Substitutions in a minibinder against a bacterial nucleotidyltransferase domain-containing protein

Target sequence: MSDQLQTTPENQPDYSSYIAGWKRRQQREKAEIEKRRSQARQIAMQATEILKQHGATKVILFGSVLDHTFKLDSDLDLAVEMPSAAWWEWYLKLGEVLQFPIDLVNLGKIKQGFREIILEFGEVIYEDEKWFSGIANAH

Starting binder, 72 residues: QRFSAAEVLAKLDELLERLENDPKLQRAVEKIRRAYIQQGGDYEFAREGVQVLAKNFDDAAVKELLAELEAQ

This is the structural model for those sequences.
């Protein structure tokens, strides 16, 4: 008589209900994050219109909104080229005006390594046409 | 002549200690401090931030700090 069938517990807990519940929670959380990501992108377009009216020449979306690390409590990370005084004003109030947590970065003032990362991996969502002498540098 | 980066941060911390009952202003000062640390802080960057703060908040301590920065 073989004992091989008796080397594993014959009466193991059925984990199928836990797995099903865990999968539904994961799917719901993923859907909520994607809804939040879509909201953040809409906010970024609204922010871009405000920033353009105050002298912005480039707006770049960066950070977790672009990848799998985005969460329900993540900030919207935007980098901008704009006049420094106008940047300060909107840095202080843009998130309150748009009712979304925004981290607005001044491209002209950040450390070079950080700027290079943003320029390489960020998504340009606005760039002023005054760069027409370099029009071959498409978005 | 001009304040060093450490001195500017100390001035911002002193301002925060003097702000007692204005959570909105306190948050604004904290945001300036964060930007100064995170984005690189030269003197003109800090002064411009405090100028905008003084424009948006009527606060004696903010105006005193701005005057101190402008005297440099």
């Amino acid at each position: 008589m073989s004992d091989q069938l008796q080397t594993t517990p014959e009466n193991q807990p059925d984990y199928s209900s836990y797995i099903a519940g865990w999968k539904r929670r994961q799917q719901r959380e993923k859907a909520e994050i994607e809804k939040r990501r879509s909201q953040a992108r809409q906010i970024a377009m609204q922010a871009t219109e405000i920033l353009k009216q105050h002298g912005a020449t480039k707006v770049i979306l960066f950070g977790s909104v672009l990848d799998h690390t985005f969460k329900l409590d993540s900030d919207l990370d935007l980098a901008v080229e704009m006049p420094s005084a106008a940047w300060w004003e909107w840095y202080l109030k843009l998130g309150e005006v748009l009712q979304f947590p925004i981290d607005l970065v001044n491209l002209g003032k950040i450390k070079q390594g950080f700027r290079e990362i943003i320029l390489e991996f960020g998504e340009v969502i606005y760039e002023d046409e005054k760069w027409f002498s370099g029009i071959a540098n498409a978005h | 002549q001009r304040f060093s980066a450490a001195e500017v941060l100390a001035k911002l911390d002193e301002l925060l200690e003097r702000l007692e009952n204005d959570p909105k202003l306190q948050r604004a000062v904290e945001k300036i401090r964060r930007a100064y640390i995170q984005q690189g802080g030269d003197y003109e960057f800090a002064r411009e931030g405090v100028q905008v703060l003084a424009k948006n908040f009527d606060d004696a301590a903010v105006k005193e700090l701005l005057a101190e920065l402008e005297a440099q």

All structures and binding effects described here were predicted by computer rather than measured.

When A28E, Q39R and V52A went into the starting binder together, predicted affinity fell sharply. In the starting design, A28 in helix 2 had grazed the target's L92. Q39, in the same helix, had rested against the target's W87, V105 and I110 and hydrogen bonded to the backbone of N106, while V52 in helix 3 had covered W88 and E89. The variant could not be placed reliably on the target, so its contacts were unknown and no single substitution could be blamed. The starting sequence remained the working design.

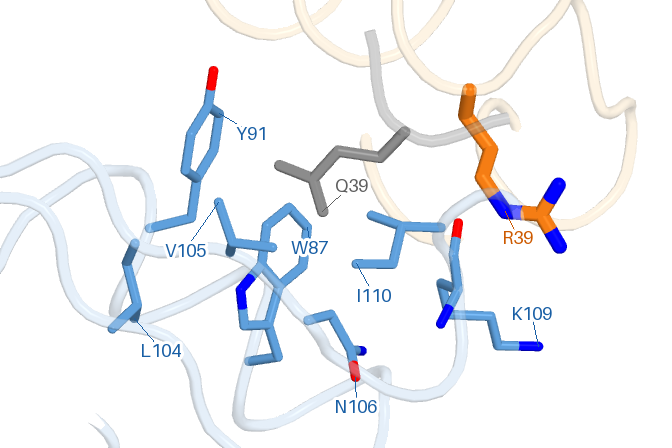
Binder Q39R near target W87, V105, N106, K109 and I110, with the old side chain gray, the new one orange and target residues blue. Here and below, any dashes link polar atoms that lie close in one sampled model; the discussion ignores those that don't recur across predictions.

D42S, E48P and V52A together appeared detrimental to predicted binding. The binder's loop residue 42 lost its salt bridge to the target's K109, proline 48 gave up a hydrogen bond to S84 and only brushed W88, and alanine 52 kept W88 but no longer reached E89. Proline may also have strained helix 3. New contacts elsewhere, including binder I32 against target L92, apparently did not compensate, and the variant was dropped.

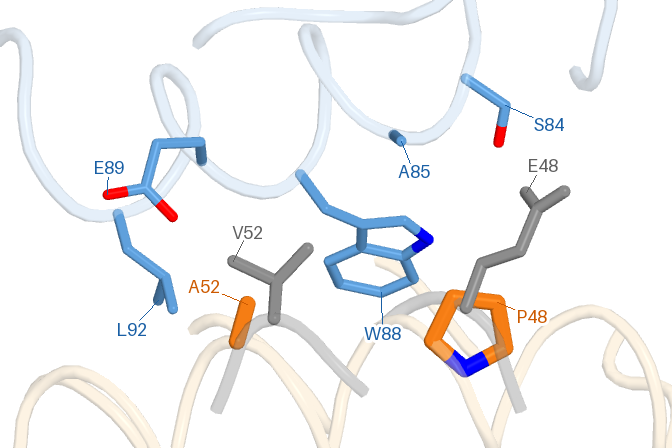
Binder V52A and E48P beside target S84, A85, W88, E89 and L92.

There was reason to expect that E30K made binding neither stronger nor weaker. Although position 30 lay in the binder's helix 2, neither side chain made lasting contact with the target, which probably explained why reversing the charge mattered so little. E30 was retained.

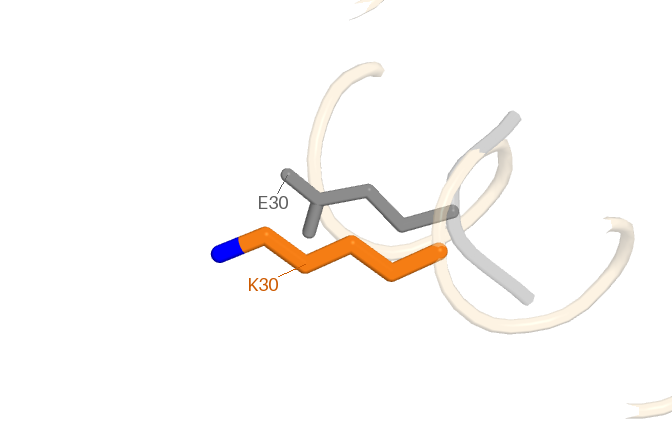
Binder E30K, with no target residue near enough to draw.

With K24D, K31Y and F45M, the modelled complex seemed much more loosely bound. Binder K24 in helix 2 had formed a salt bridge with the target's E96, which an aspartate would tend to repel. K31 had lain against the target's Y91 and L92 and hydrogen bonded with Y91. F45 in helix 3 had packed against W87, W88 and K109, its backbone hydrogen bonding to W88. No dependable binding arrangement emerged to show which change mattered most, and none was kept.

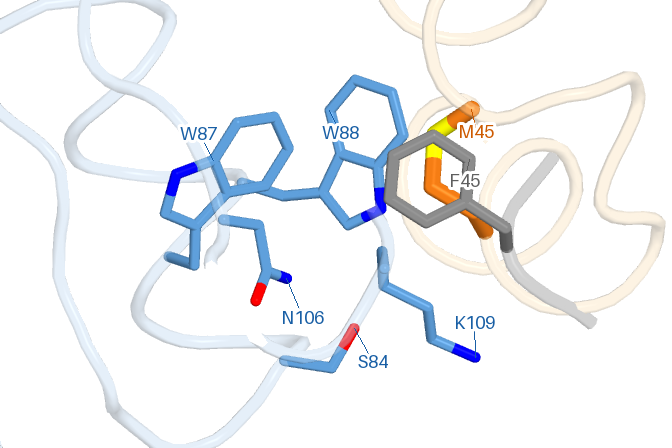
Binder F45M, with the variant overlaid on the earlier design's pose, beside target W87, W88 and K109.

The D42Y variant was predicted to perform worse against the target than the working design. Tyrosine still touched the target's K109 but could not replace the salt bridge. Since this was the only change, it suggested that the binder's loop benefited more from a negative charge here than from added surface. D42 stayed.

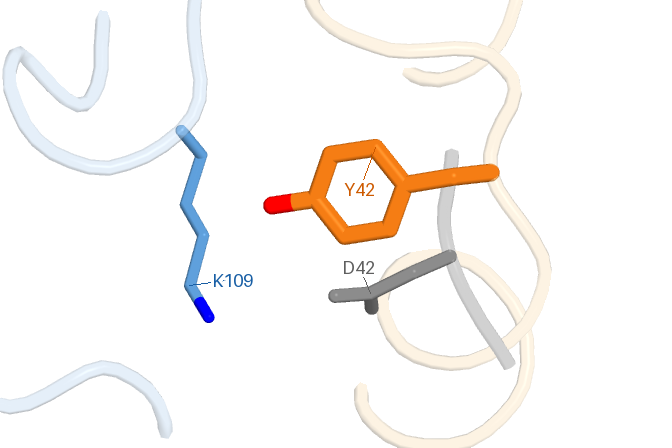
Binder D42Y beside target K109.

Q39A rendered the binder far more potent in the prediction. Alanine gave up the glutamine's contacts with the target's W87, V105 and I110 and its hydrogen bond to the N106 backbone, and rested against K109 instead. Meanwhile, binder A35 gained contact with target W87, and binder N56 formed a hydrogen bond to target E89. A plausible reading was that the long glutamine had propped the surfaces apart, and that removing it let the helices settle. This variant became the working design.

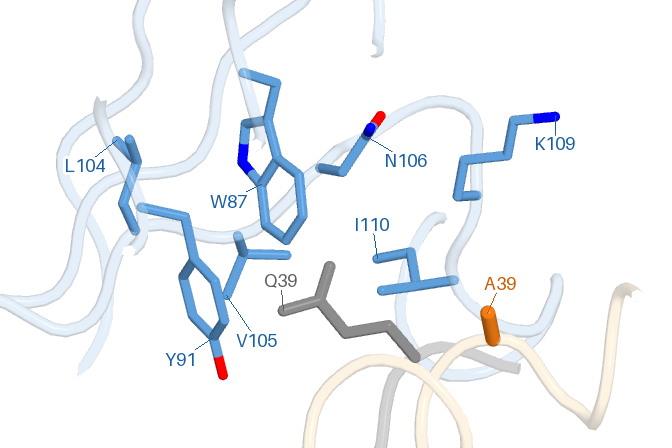
Binder Q39A among target W87, V105, N106, K109 and I110.

Putting I32V, A39Y and F45N into this binder lowered its predicted affinity. Valine 32 in helix 2 kept contact with the target's W88 and added L92. Tyrosine 39 reached W87, I110 and the N106 backbone, much as glutamine had, while asparagine 45 retained only packing against W88. The A35 contact with target W87 disappeared, as did the binder's salt bridges from K24 and D42. Renewed bulk at 39 and the missing ring at 45 were both plausible causes, and the variant was set aside.

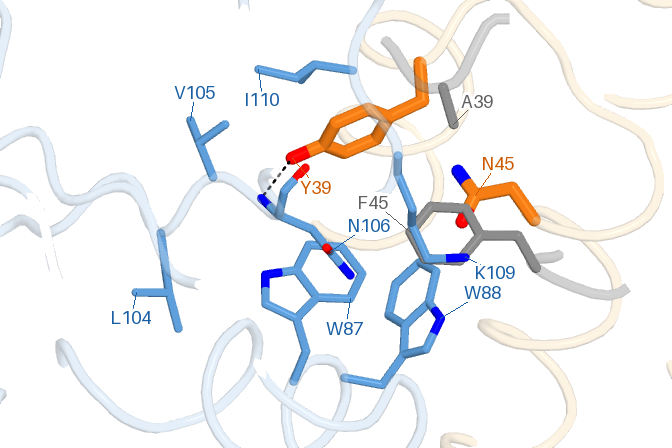
Binder F45N and A39Y near target W87, W88, N106, K109 and I110.

A60P appeared inconsequential for predicted binding. Position 60, in the binder's helix 4, had no steady contact with the target as either residue. Proline often disrupts helices, but any such effect did not seem to reach the interface. A60 was retained.

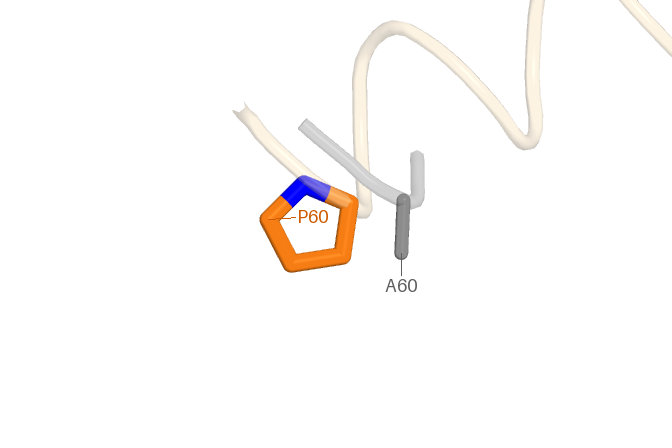
Binder A60P, with no target residue close enough to show.

I32F, G40W and F45M together were expected to make binding much weaker. Phenylalanine 32 still met the target's W88, methionine 45 kept the contacts of F45, and loop position 40 stayed clear of the target. The contacts therefore did not explain the loss. Crowding at 32, a poorer fit at 45 or the loss of a flexible glycine could each have contributed. The working design was unchanged.

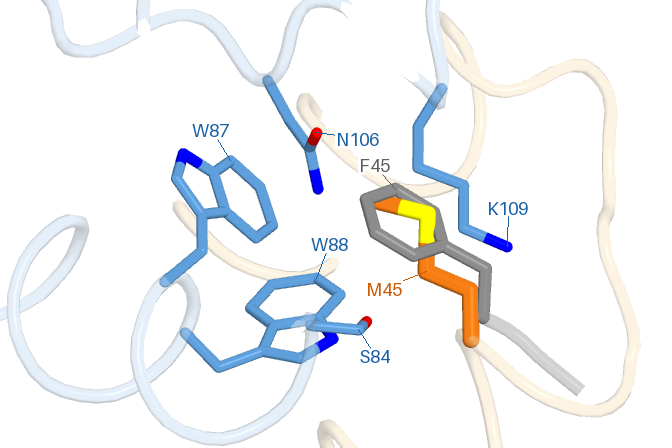
Binder F45M beside target S84, W87, W88, N106 and K109.

With A35I, the predicted complex seemed far more loosely bound. Both residues, on the binder's helix 2, touched the target's W87, W88 and Y91, so the difference was not one of partners. Those aromatic rings probably left room for a methyl group but not for a larger, branched side chain, however hydrophobic. A35 stayed.

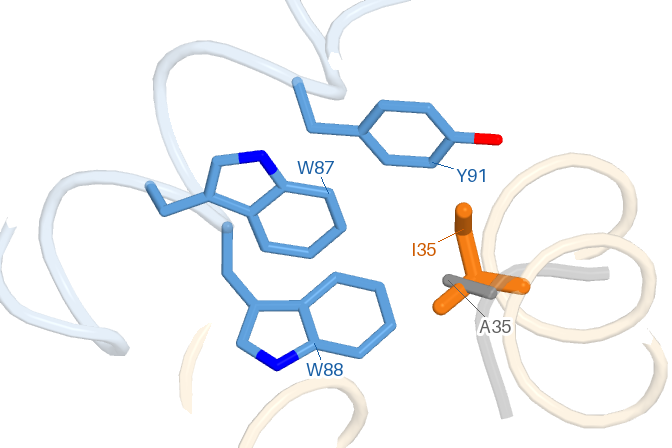
Binder A35I against target W87, W88 and Y91.

The K24R variant performed on par with the working design in the prediction. Arginine preserved the salt bridge to the target's E96, suggesting that either positive side chain could serve. The lysine was kept.

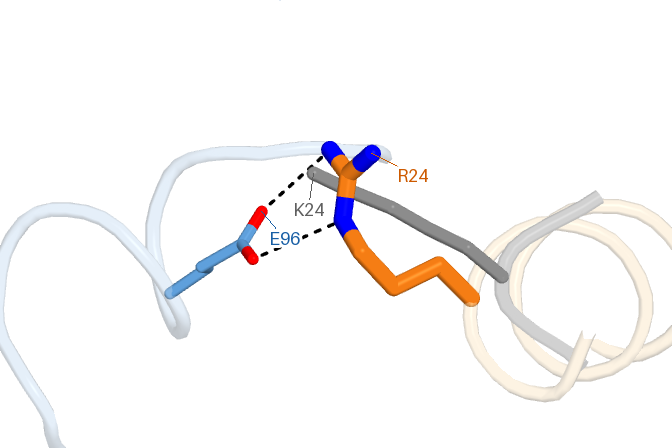
Binder K24R beside target E96.

F45K rendered the binder much less potent in the modelled complex. Lysine lost the packing against the target's W87 and W88 and the backbone hydrogen bond to W88, and it placed a positive charge close to K109. The salt bridge from binder D42 to that target lysine also vanished. New hydrogen bonds from helix 2, including a backbone pairing of binder Q38 with target K111, apparently could not offset the lost ring and the repulsion. F45 was retained.

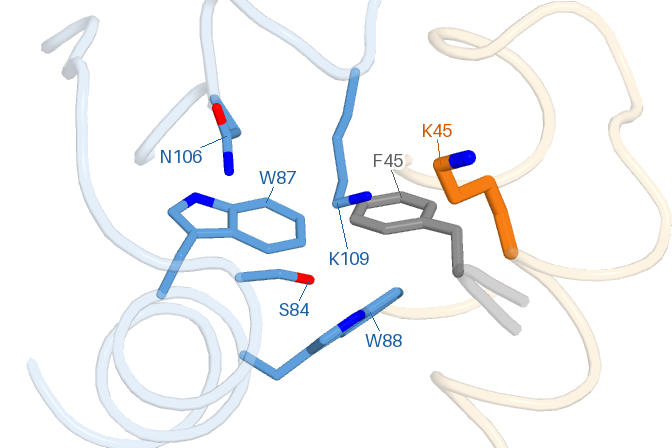
Binder F45K near target W87, W88 and K109.

When A35R went into the binder, computed affinity dropped steeply. Arginine still touched the target's W87, W88 and Y91, and it added packing against V105, a salt bridge to D103 and a hydrogen bond to the L104 backbone. As with isoleucine, the likely trouble was size, which the extra polar contacts did not make up for. Alanine stayed.

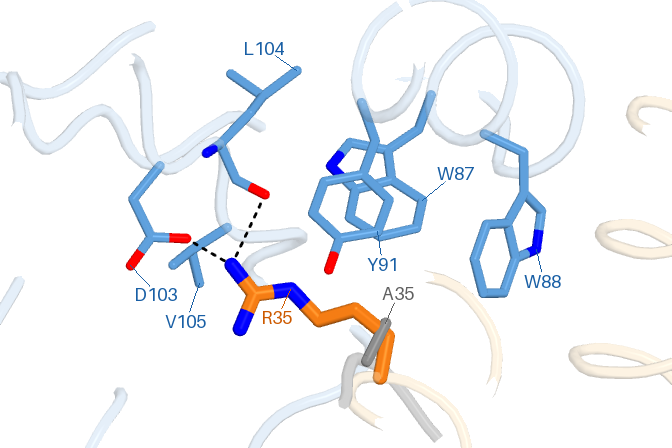
Binder A35R among target W87, W88, Y91, D103, L104 and V105.

K31R, F45Y and E48Q together appeared strongly detrimental to predicted binding. Arginine 31 kept the interactions with the target's Y91 and added a hydrogen bond to the I102 backbone. Tyrosine 45 kept the phenylalanine's contacts, touched S84 and hydrogen bonded to N106. Glutamine 48 only skimmed S84, A85 and W88, whereas glutamate had packed against S84 and W88 in the working design. That loosening was the only evident loss, and the contacts offered little to explain so large a fall. The variant was discarded.

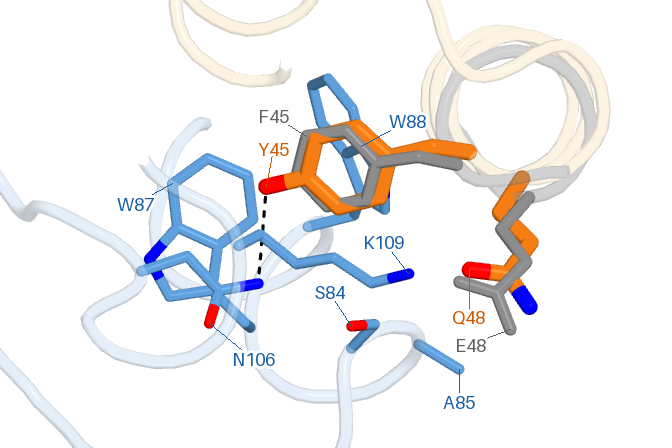
Binder F45Y and E48Q near target S84, A85, W87, W88, N106 and K109.

There was reason to expect far weaker binding from A28V, K31E and V52W together. The variant found no trustworthy position on the target, leaving the cause uncertain. Glutamate 31 could not have donated the lysine's hydrogen bond to the target's Y91 backbone, and tryptophan may have been too large for the space V52 occupied against W88 and E89. Valine 28 added bulk near L92. None was carried forward.

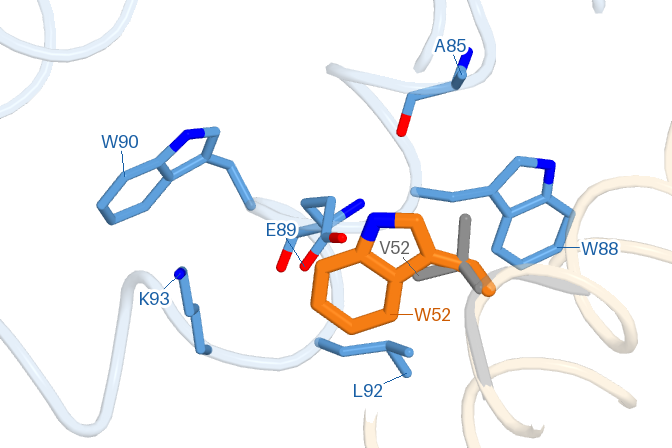
Binder V52W, with the variant superposed on the earlier design's pose, near target A85, W88, E89 and L92.

With F45W, the modelled complex seemed more loosely bound. Tryptophan kept the packing against the target's W87, W88 and K109 and extended it to S84 and N106, and the pairing of binder Q38 with target K111 appeared again. However, the backbone hydrogen bond from position 45 to W88 was lost, perhaps because the larger ring displaced helix 3. F45 stayed.

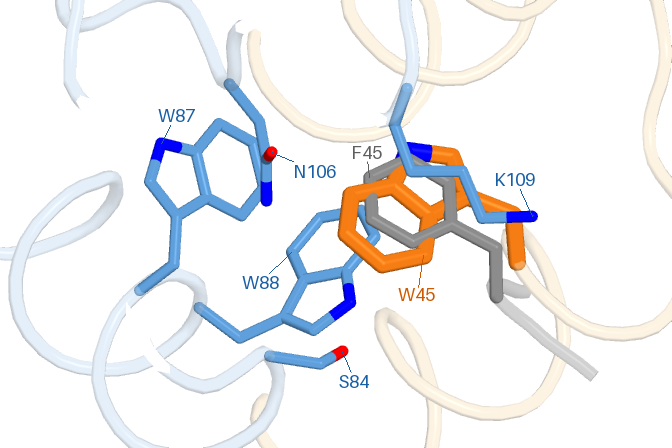
Binder F45W among target S84, W87, W88, N106 and K109.

The variant with A28K, K31M and F45Y was predicted to perform better than the working design. Lysine 28 packed against the target's L92, hydrogen bonded to its backbone and formed a salt bridge with E96, which binder K24 no longer engaged. Methionine 31 lost the side-chain hydrogen bond to Y91 but kept the one from its own backbone, and laid a nonpolar chain across Y91 and L92. Tyrosine 45 preserved the phenylalanine's contacts while packing against and hydrogen bonding to N106. The Q38 pairing with target K111 returned too, though weaker variants had also shown it. No substitution could take the credit alone, particularly as F45Y had earlier been part of a much poorer variant. All three were kept.

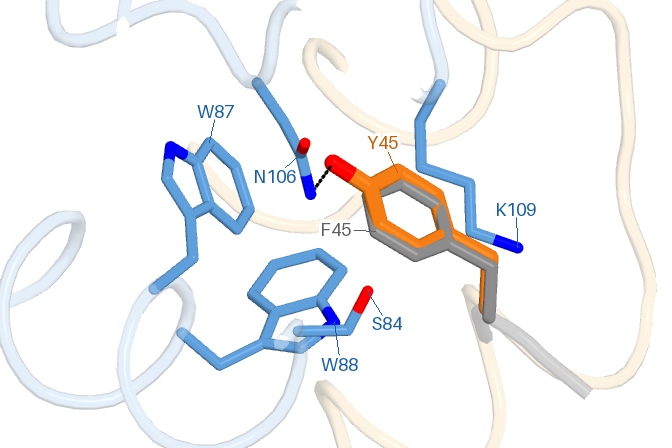
Binder F45Y beside target S84, W87, W88, N106 and K109.

This was the best design overall. It carried A28K, K31M, Q39A and F45Y, had a confidently modelled interface, and was predicted to bind far better than the starting design.

Final sequence: QRFSAAEVLAKLDELLERLENDPKLQRKVEMIRRAYIQAGGDYEYAREGVQVLAKNFDDAAVKELLAELEAQ

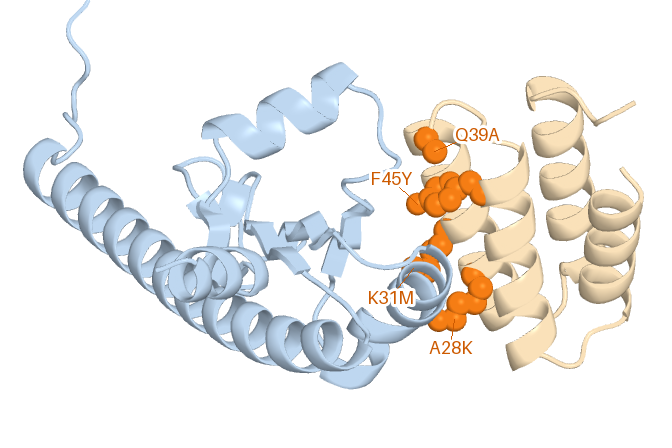
The whole final complex, with the target pale blue, the binder pale orange and side chains that differ from the start shown as orange spheres.

Overall, the predictions favored a close fit of binder helices 2 and 3 over the target's W87, W88, Y91 and L92. The clearest preferences were for alanine at binder positions 35 and 39 and a six-membered aromatic ring at 45, either phenylalanine or, in the final combination, tyrosine. M31, I32 and V52 supplied nonpolar packing of moderate size, although they were never tested individually.

Around this patch, the favored designs matched the target's charges, with an acidic binder residue at 42 facing K109 and a basic one at 24 or 28 facing E96. In the final model, binder R34 also paired with target D103, and binder K55 and N56 engaged target E89. Positions 30 and 60 tolerated the changes tried. The predictions argued against bulk at 35 or 39, lysine or tryptophan at 45, and loss of the charge at 42, even when the replacement reached more of the target.